Stepwise changes to a minibinder against a bacterial response regulator

The target was a response regulator transcription factor from Chloroflexota.

Target sequence: MTHLRIMLVDDHEVVRLGLKSLLERHAGFEVVAEAAAAVEAVQKADEYRPDIILMDIRLAGGNGIEATEAITTRLPDTKIVMLTSYAEDELLFSAIRAGAVGYVLKQIGSTELIRAIEAASKGEATLDPSLTQRVFNEVRRSIQNEEKAAFTDLTPQEMQVLALIAEGKTNREIAEALFLSEGTVRNYVSSVLSKLGVSNRAEAAAYAVQHHLKDYL

Starting binder sequence: SREEDEARAERFARYASTILQLFRHPIRRAREEGGDASEYERQARELREAFPRIERRLEEEVRRQ

In silico complex, binder last:
């Protein structure tokens, strides 16, 4: 039976007392620390180095998500499960970005809470299935934005020039396709290389393929 | 700086791992309840294919420092 050292973070003492009572009836769990605020949570996590933190997503005088980010950065072996009174999309996504591995309602039954803690200890993430589509949509949007950043400094014409470079076109072929002189194309190619931070045409082509330029035209 | 870029890459790697693990639960639950897990599986596959591209770009940024 695995022994888990658990820290509770919630600004309501009655919530912490209830959670402590519930968890300590489980032979494998020990509540080793408690905190009422974000700064205190970070300090005690560093001091006690718990296996699991049950973190209230909303803390008075602080932000549980900021505490989560600080703790996961400093203590990567500590697993953080967020507690919430209801599903809030903005806080859910921020908690995941900060490194939380679970997202559990405060009103969850004792059996479900124990299972969520045990899953987190094994590196398994826990998310209510009703939130899965929201997570997918937000993550997909974030990936698309991050991939678009690969080409942020390019003008629309420079994007077209890069696309033709990726197709293996010569400057003459690019000039014909875009109704430009070869001299003008050479200037666009130079500008694209400079803006992408690559040294030559082959590297620009590789960059465009690697970052899926076609998806953004 | 290089240190800031390395920290960002490491945070993204943990984020990507966590997101993919979050899909395991809905897939398992759908299968156990006799439901259809195919849409969750498709979504997880899409993210699994996309994350390495972002990770590689972030690593390139570290190398350029």
């Amino acid at each position: 039976m695995t022994h888990l050292r658990i820290m509770l973070v919630d600004d309501h003492e009655v919530v912490r007392l209830g959670l402590k009572s519930l968890l300590e009836r489980h032979a494998g769990f020990e509540v080793v620390a408690e905190a009422a605020a974000a700064v205190e949570a970070v300090q005690k996590a560093d001091e006690y180095r718990p296996d699991i933190i049950l973190m209230d997503i909303r803390l008075a005088g602080g932000n549980g998500i900021e505490a989560t980010e600080a703790i996961t950065t400093r203590l990567p072996d500590t697993k953080i499960v967020m507690l919430t009174s209801y599903a809030e999309d903005e806080l859910l996504f921020s908690a995941i970005r900060a490194g939380a591995v679970g997202y559990v309602l405060k009103q969850i039954g004792s059996t479900e809470l124990i299972r969520a803690i045990e899953a987190a200890s094994k590196g398994e993430a826990t998310l209510d299935p009703s939130l899965t589509q929201r997570v997918f949509n937000e993550v997909r949007r974030s990936i698309q934005n991050e991939e678009k950043a690969a080409f942020t400094d390019l003008t629309p014409q420079e994007m077209q020039v890069l696309a033709l470079i990726a197709e293996g076109k010569t400057n003459r072929e690019i000039a014909e396709a875009l109704f430009l002189s070869e001299g003008t194309v050479r200037n666009y190619v130079s500008s694209v290389l400079s803006k992408l931070g690559v040294s030559n045409r082959a590297e620009a082509a590789a960059y465009a393929v690697q970052h899926h330029l076609k998806d953004y035209l | 700086s290089r240190e800031e870029d390395e920290a960002r890459a490491e945070r993204f790697a943990r984020y990507a791992s966590t997101i993919l693990q979050l899909f395991r639960h809905p897939i398992r639950r759908a299968r156990e309840e006799g439901g259809d897990a195919s849409e969750y599986e498709r979504q997880a596959r899409e993210l699994r294919e996309a994350f390495p591209r972002i990770e590689r770009r972030l690593e390139e940024e570290v190398r350029r420092q």

Every structure and binding effect described here was computed, not measured.

Trial 1 changed the binder's Ala30 to Ile, Ala37 to Ser, Gln43 to Leu and Arg57 to Phe. Neither alanine had a regular partner. Gln43 had hydrogen-bonded to target Gln133 and touched Phe136, while Arg57 had engaged target Glu146 by charge and through its backbone, and touched His211. Predicted binding was weaker, and the starting design was retained. The variant could not be placed reliably, but losing those polar bonds may have contributed.

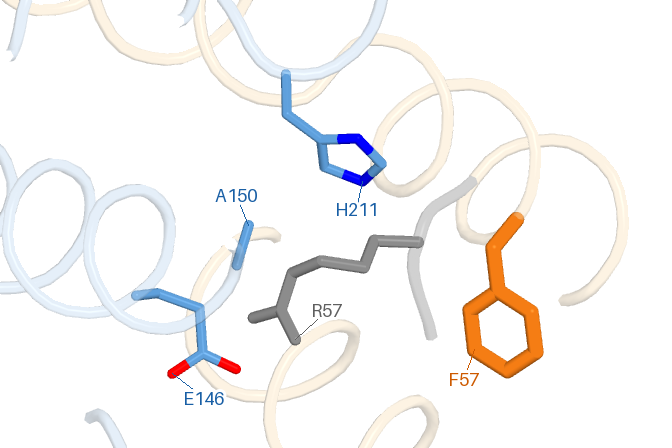
Arg57 to Phe, overlaid on the earlier pose near target Glu146, Ala150 and His211, with the old side chain gray, the new orange and target residues blue. Each close-up shows one of several predicted models, with close polar atoms joined by dashes; only those that persist from model to model count as bonds in the text.

Trial 2 changed His25 to Trp in the binder's first helix and Glu39 to Gln in its second. His25 had hydrogen-bonded to the backbone of target Leu127; Glu39 had no lasting contact. The pair was predicted to strengthen binding and was kept. Trp25 lay against target Arg115, Ala119 and Thr126, and Gln39 hydrogen-bonded to target Gln133. The broader ring, the new bond or both could have helped.

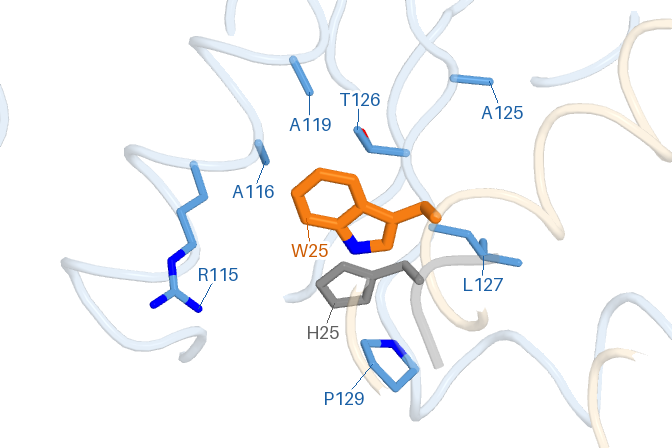
His25 to Trp, with target Arg115, Ala119, Thr126 and Leu127.

Trial 3 changed only Gln39 to Ser, replacing that partner of target Gln133. Predicted binding was weaker than for the best design so far, so glutamine stayed. No dependable complex emerged; serine may have been too short to reach the target.

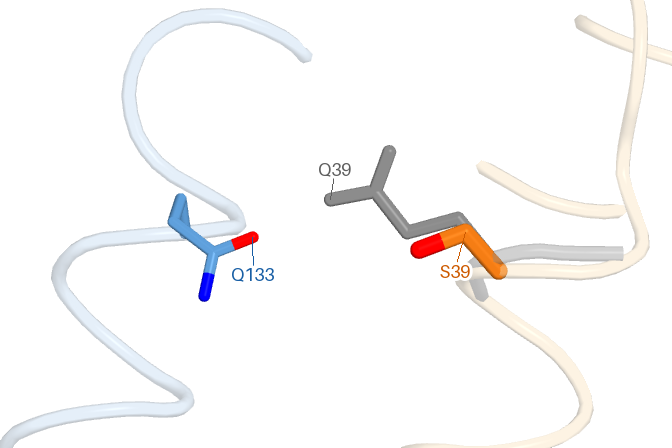
Gln39 to Ser, with target Gln133.

Trial 4 changed Glu46 to Arg and Ile54 to Tyr in the second helix. Glu46 had rested on target Phe136, and Ile54 on target Ile143, Glu146 and Glu147. Predicted binding was far weaker, and both were discarded. The binding mode was uncertain, but arginine might have repelled target Arg140, or tyrosine might have been too bulky.

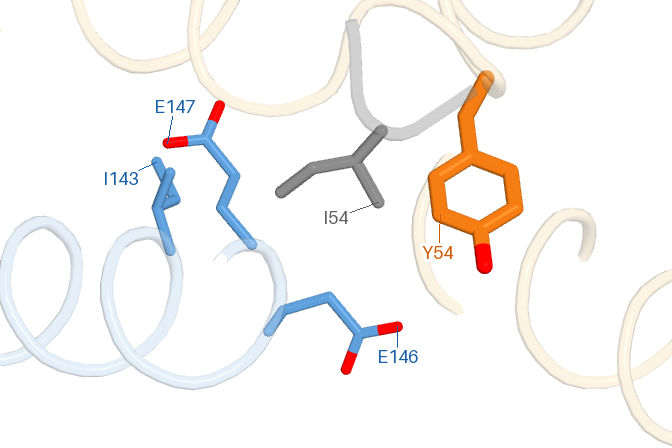
Ile54 to Tyr, overlaid on the earlier pose near target Ile143, Glu146 and Glu147.

Trial 5 changed Glu33 to Asn and Arg53 to Lys. Glu33 had grazed target Arg115, while Arg53 had formed a salt bridge with target Glu147 and a hydrogen bond with His212. These replacements were predicted to weaken binding and were dropped. Asn33 had no regular partner, and Lys53 touched target His212 but made neither bond. Lysine preserved the charge, so arginine's reach and branched tip may have mattered.

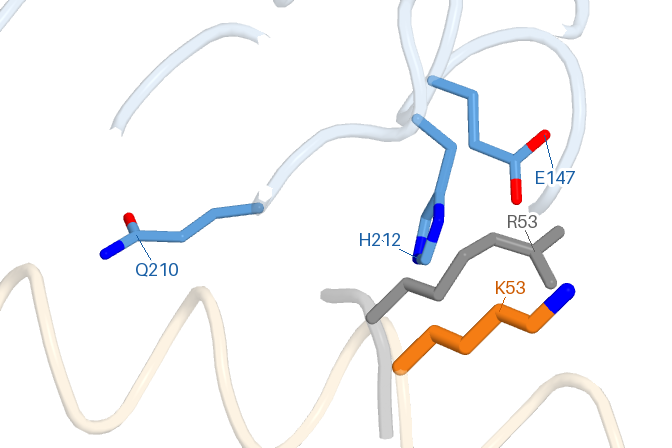
Arg53 to Lys, with target Glu147, Gln210 and His212.

Trial 6 changed Glu33 to Gln, Ala50 to Val, Ile54 to Ser and Glu60 to Ile. Glu33 had brushed target Arg115, Ala50 and Ile54 had shared target Ile143, and Glu60 had hydrogen-bonded to target Gln210. With predicted binding far weaker, none was kept. No reliable arrangement was found, leaving crowding at position 50 and lost contacts at 54 or 60 as guesses.

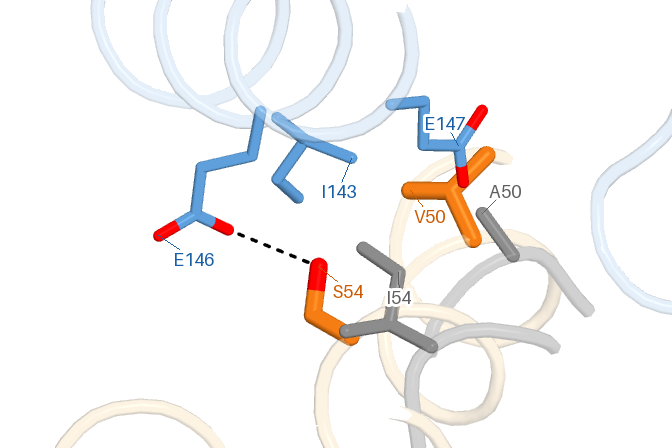
Ile54 to Ser and Ala50 to Val, with target Ile143, Glu146 and Glu147.

Trial 7 changed Tyr15 to Phe in the first helix, where tyrosine had leaned on target Arg97. Predicted binding was stronger, making this the best design so far. Phe15 touched target Phe93, Ile96 and Val139 as well as Arg97. Removing the hydroxyl, which is costly to bury without a partner, probably let the ring settle into this largely hydrophobic patch.

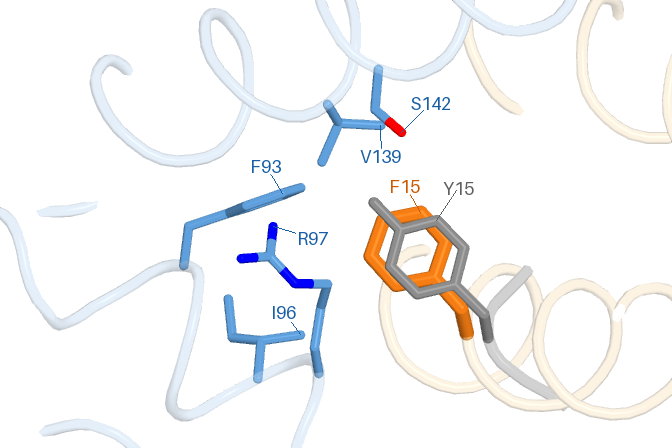
Tyr15 to Phe, with target Phe93, Ile96, Arg97 and Val139.

Trial 8 changed Arg45 to Ala, Ala50 to Gly and Ile54 to Val in the second helix. Arg45 had no persistent contact, Ala50 had touched target Ile143, and Ile54 had touched target Ile143, Glu146 and Glu147. The set was predicted to strengthen binding and was carried forward. Ala45 remained unengaged, Gly50 only skimmed target Ile143, and Val54 lost target Glu147. These reduced contacts did not explain the gain, though smaller residues may have eased a tight fit.

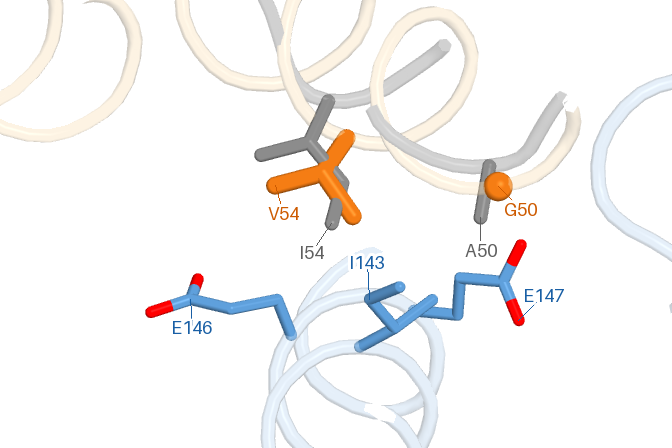
Ile54 to Val and Ala50 to Gly, with target Ile143, Glu146 and Glu147.

Trial 9 changed Phe23 to Ile, Tyr40 to Lys, Phe51 to Ile and Arg64 to Gln. Phe23 had covered target Thr132, Val135 and Phe136, and Phe51 target Val139 and Ile143. Tyr40 had touched target Thr132, and Arg64 target Gly197. Predicted binding became much weaker, and the set was rejected. The variant had no trustworthy placement, but removing aromatic rings from the central hydrophobic surface was a plausible cause.

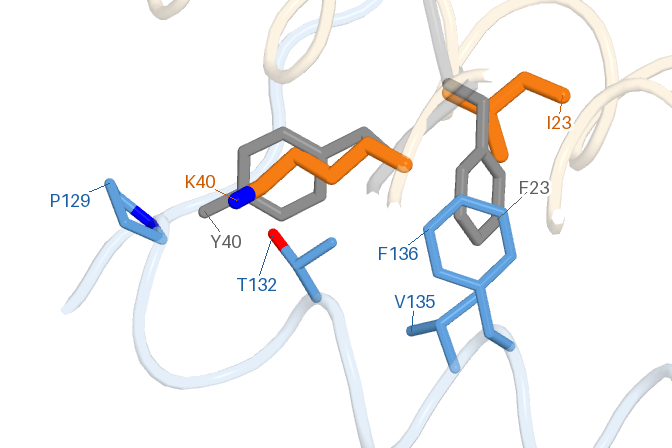
Phe23 to Ile and Tyr40 to Lys, with target Thr132, Val135 and Phe136.

Trial 10 changed Asp5 to Ala, Ile19 to Val, Leu22 to Phe and Pro26 to Leu along the first helix. Asp5 had no regular partner, and Ile19 had touched target Ile96 and Val139. Leu22 had met target Ile96, Tyr103, Ala125 and Leu127, while Pro26 had grazed target Leu127 and Thr132. Stronger predicted binding made this the best design so far. Ala5 stayed unengaged and Val19 kept only target Val139, but Phe22 added target Thr126, and Leu26 settled against target Leu127, Pro129 and Thr132. Fuller packing or removal of a helix-disrupting proline may have helped, though no replacement was tested alone.

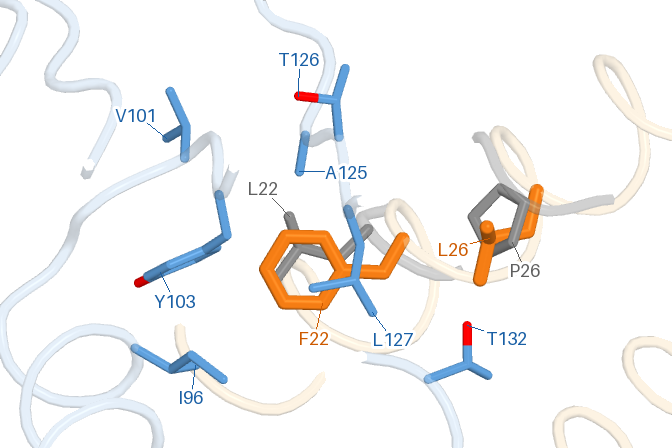
Leu22 to Phe and Pro26 to Leu, with target Ile96, Tyr103, Thr126, Leu127 and Thr132.

Trial 11 changed Tyr40 to Leu and Pro52 to Gly in the second helix. Tyr40 had rested on target Thr132; Pro52 had no lasting contact. The pair was predicted to strengthen binding and was retained. Leu40 only brushed target Thr132, and Gly52 had no partner. Elsewhere, binder Arg57 gained target Leu196 and a salt bridge to Asp153, and binder Leu47 reached target Arg140, although binder Gln39 lost its hydrogen bond. Such scattered changes suggested that the helix had shifted.

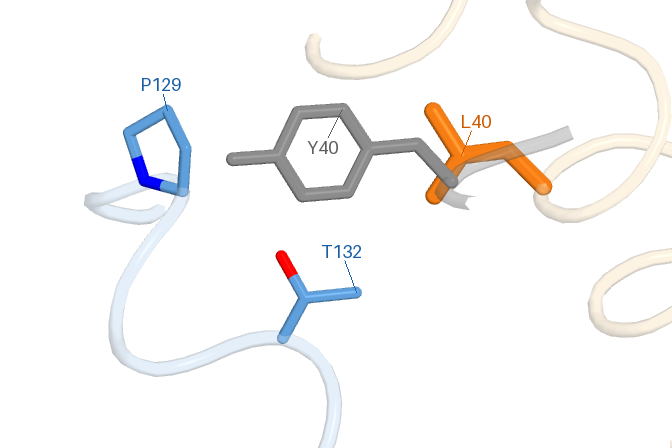
Tyr40 to Leu, with target Pro129 and Thr132.

Trial 12 changed Phe12 to Tyr in the first helix, where the ring had lightly touched target Glu146. Predicted binding was essentially unchanged, so phenylalanine stayed. Tyr12 met that glutamate more fully, but the contact apparently added little.

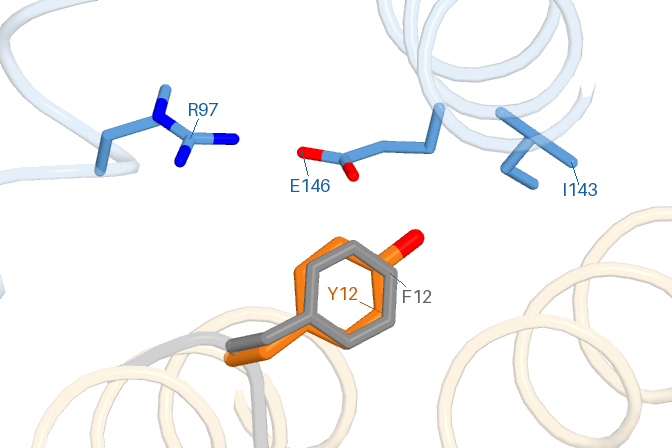
Phe12 to Tyr, with target Arg97, Ile143 and Glu146.

Trial 13 changed Thr18 to Leu and Gln43 to Phe. Thr18 had skimmed target Ile96, Ala100 and Ala125; Gln43 had hydrogen-bonded to target Gln133 and touched Phe136. Predicted binding was weaker, and neither was kept. Leu18 met target Ile96, Gly99 and Val101, and Phe43 met target Thr132, Gln133 and Phe136. However, position 43 lost its hydrogen bond, binder Gln21 lost one to the backbone of target Ala125, and binder Arg57 lost its bridge to target Asp153. These polar losses may have outweighed the added packing.

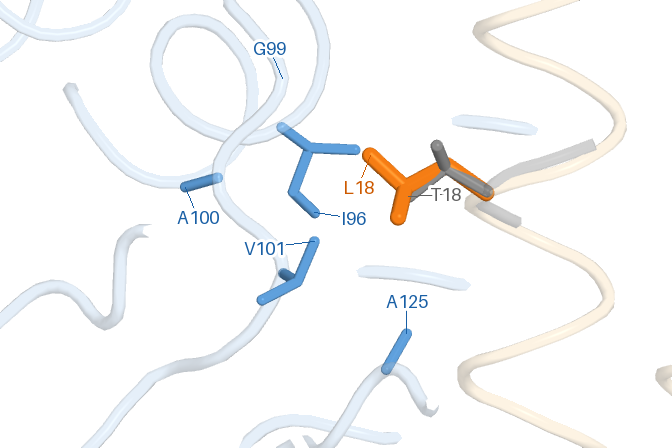
Thr18 to Leu, with target Ile96, Gly99, Val101 and Ala125.

Trial 14 changed Ala37 to Pro and Arg42 to Ala, at second-helix positions without regular target contacts. Predicted binding stayed about the same, and the best design so far stood. Neither new residue engaged the target, which probably explained the indifference.

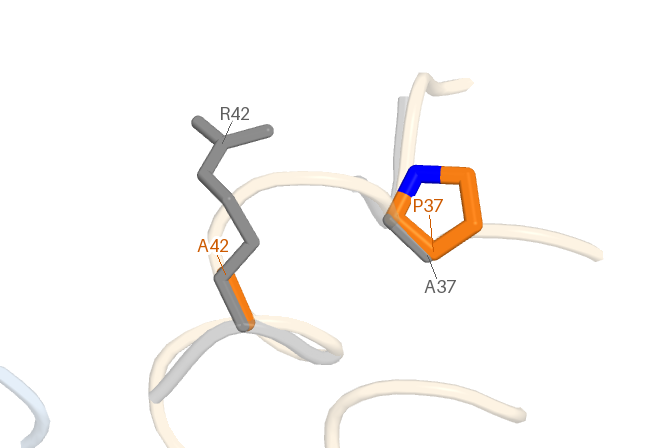
Ala37 to Pro and Arg42 to Ala, with no target residue close enough to draw.

Trial 15 changed Leu47 to Ile and Arg57 to Lys. Leu47 had touched target Phe136, Val139 and Arg140. Arg57 had bridged target Glu146 and Asp153 while lying against Ala150, Lys195 and Leu196. The pair was predicted to weaken binding and was discarded. Ile47 lost target Arg140, while Lys57 kept a hydrogen bond to the backbone of target Glu146 and touched His211 but lost the salt bridges. Lysine's single amino group probably could not span both acids, though isoleucine may have shared the blame.

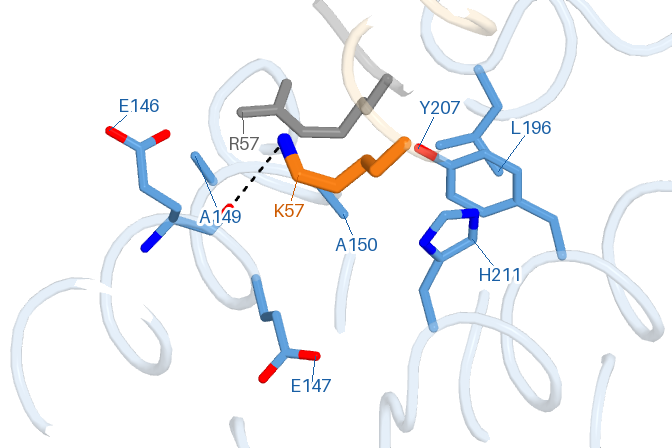
Arg57 to Lys, with target Glu146, Ala150, Leu196 and His211.

The best design overall came from trial 11 and combined the replacements of trials 2, 7, 8, 10 and 11. Its predicted binding was far stronger than the starting design's, and its interface was modelled with confidence.

Final binder sequence: SREEAEARAERFARFASTVLQFFRWLIRRAREEGGDASQLERQAAELREGFGRVERRLEEEVRRQ

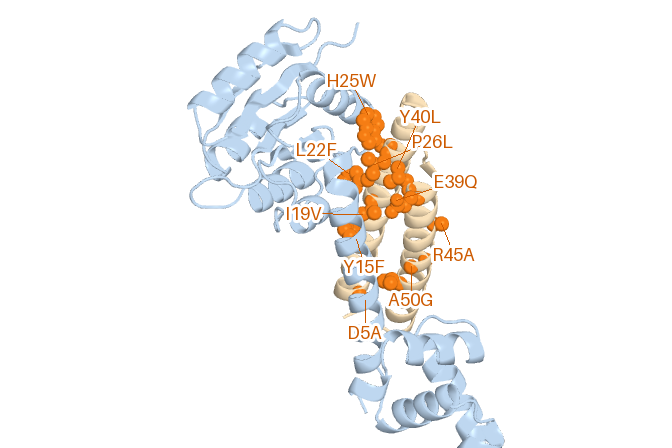
The final complex, with the target pale blue, the binder pale orange and side chains that differ from the start as orange spheres.

On the binder's first helix, the predictions favored hydrophobic side chains: Phe15 rather than tyrosine against target Phe93 and Ile96, and, within combined replacements, Phe22, Trp25 and Leu26 around the target's Ala125 to Leu127 loop. Binder Phe23, Leu47 and Phe51 covered the target helix bearing Phe136, Val139 and Ile143, while compact residues suited binder positions 50 and 54.

Around that core, the predictions favored long polar side chains: Gln39 over serine, Gln43 for target Gln133, Arg53 for target Glu147, and Arg57 for target Glu146 and Asp153. The changes to avoid, all judged from combined replacements, were lysine for those arginines, hydrophobic residues at binder positions 43 and 57, added bulk at 50 and 54, serine at 54, positive charge at 46, and loss of the rings at 23 and 51.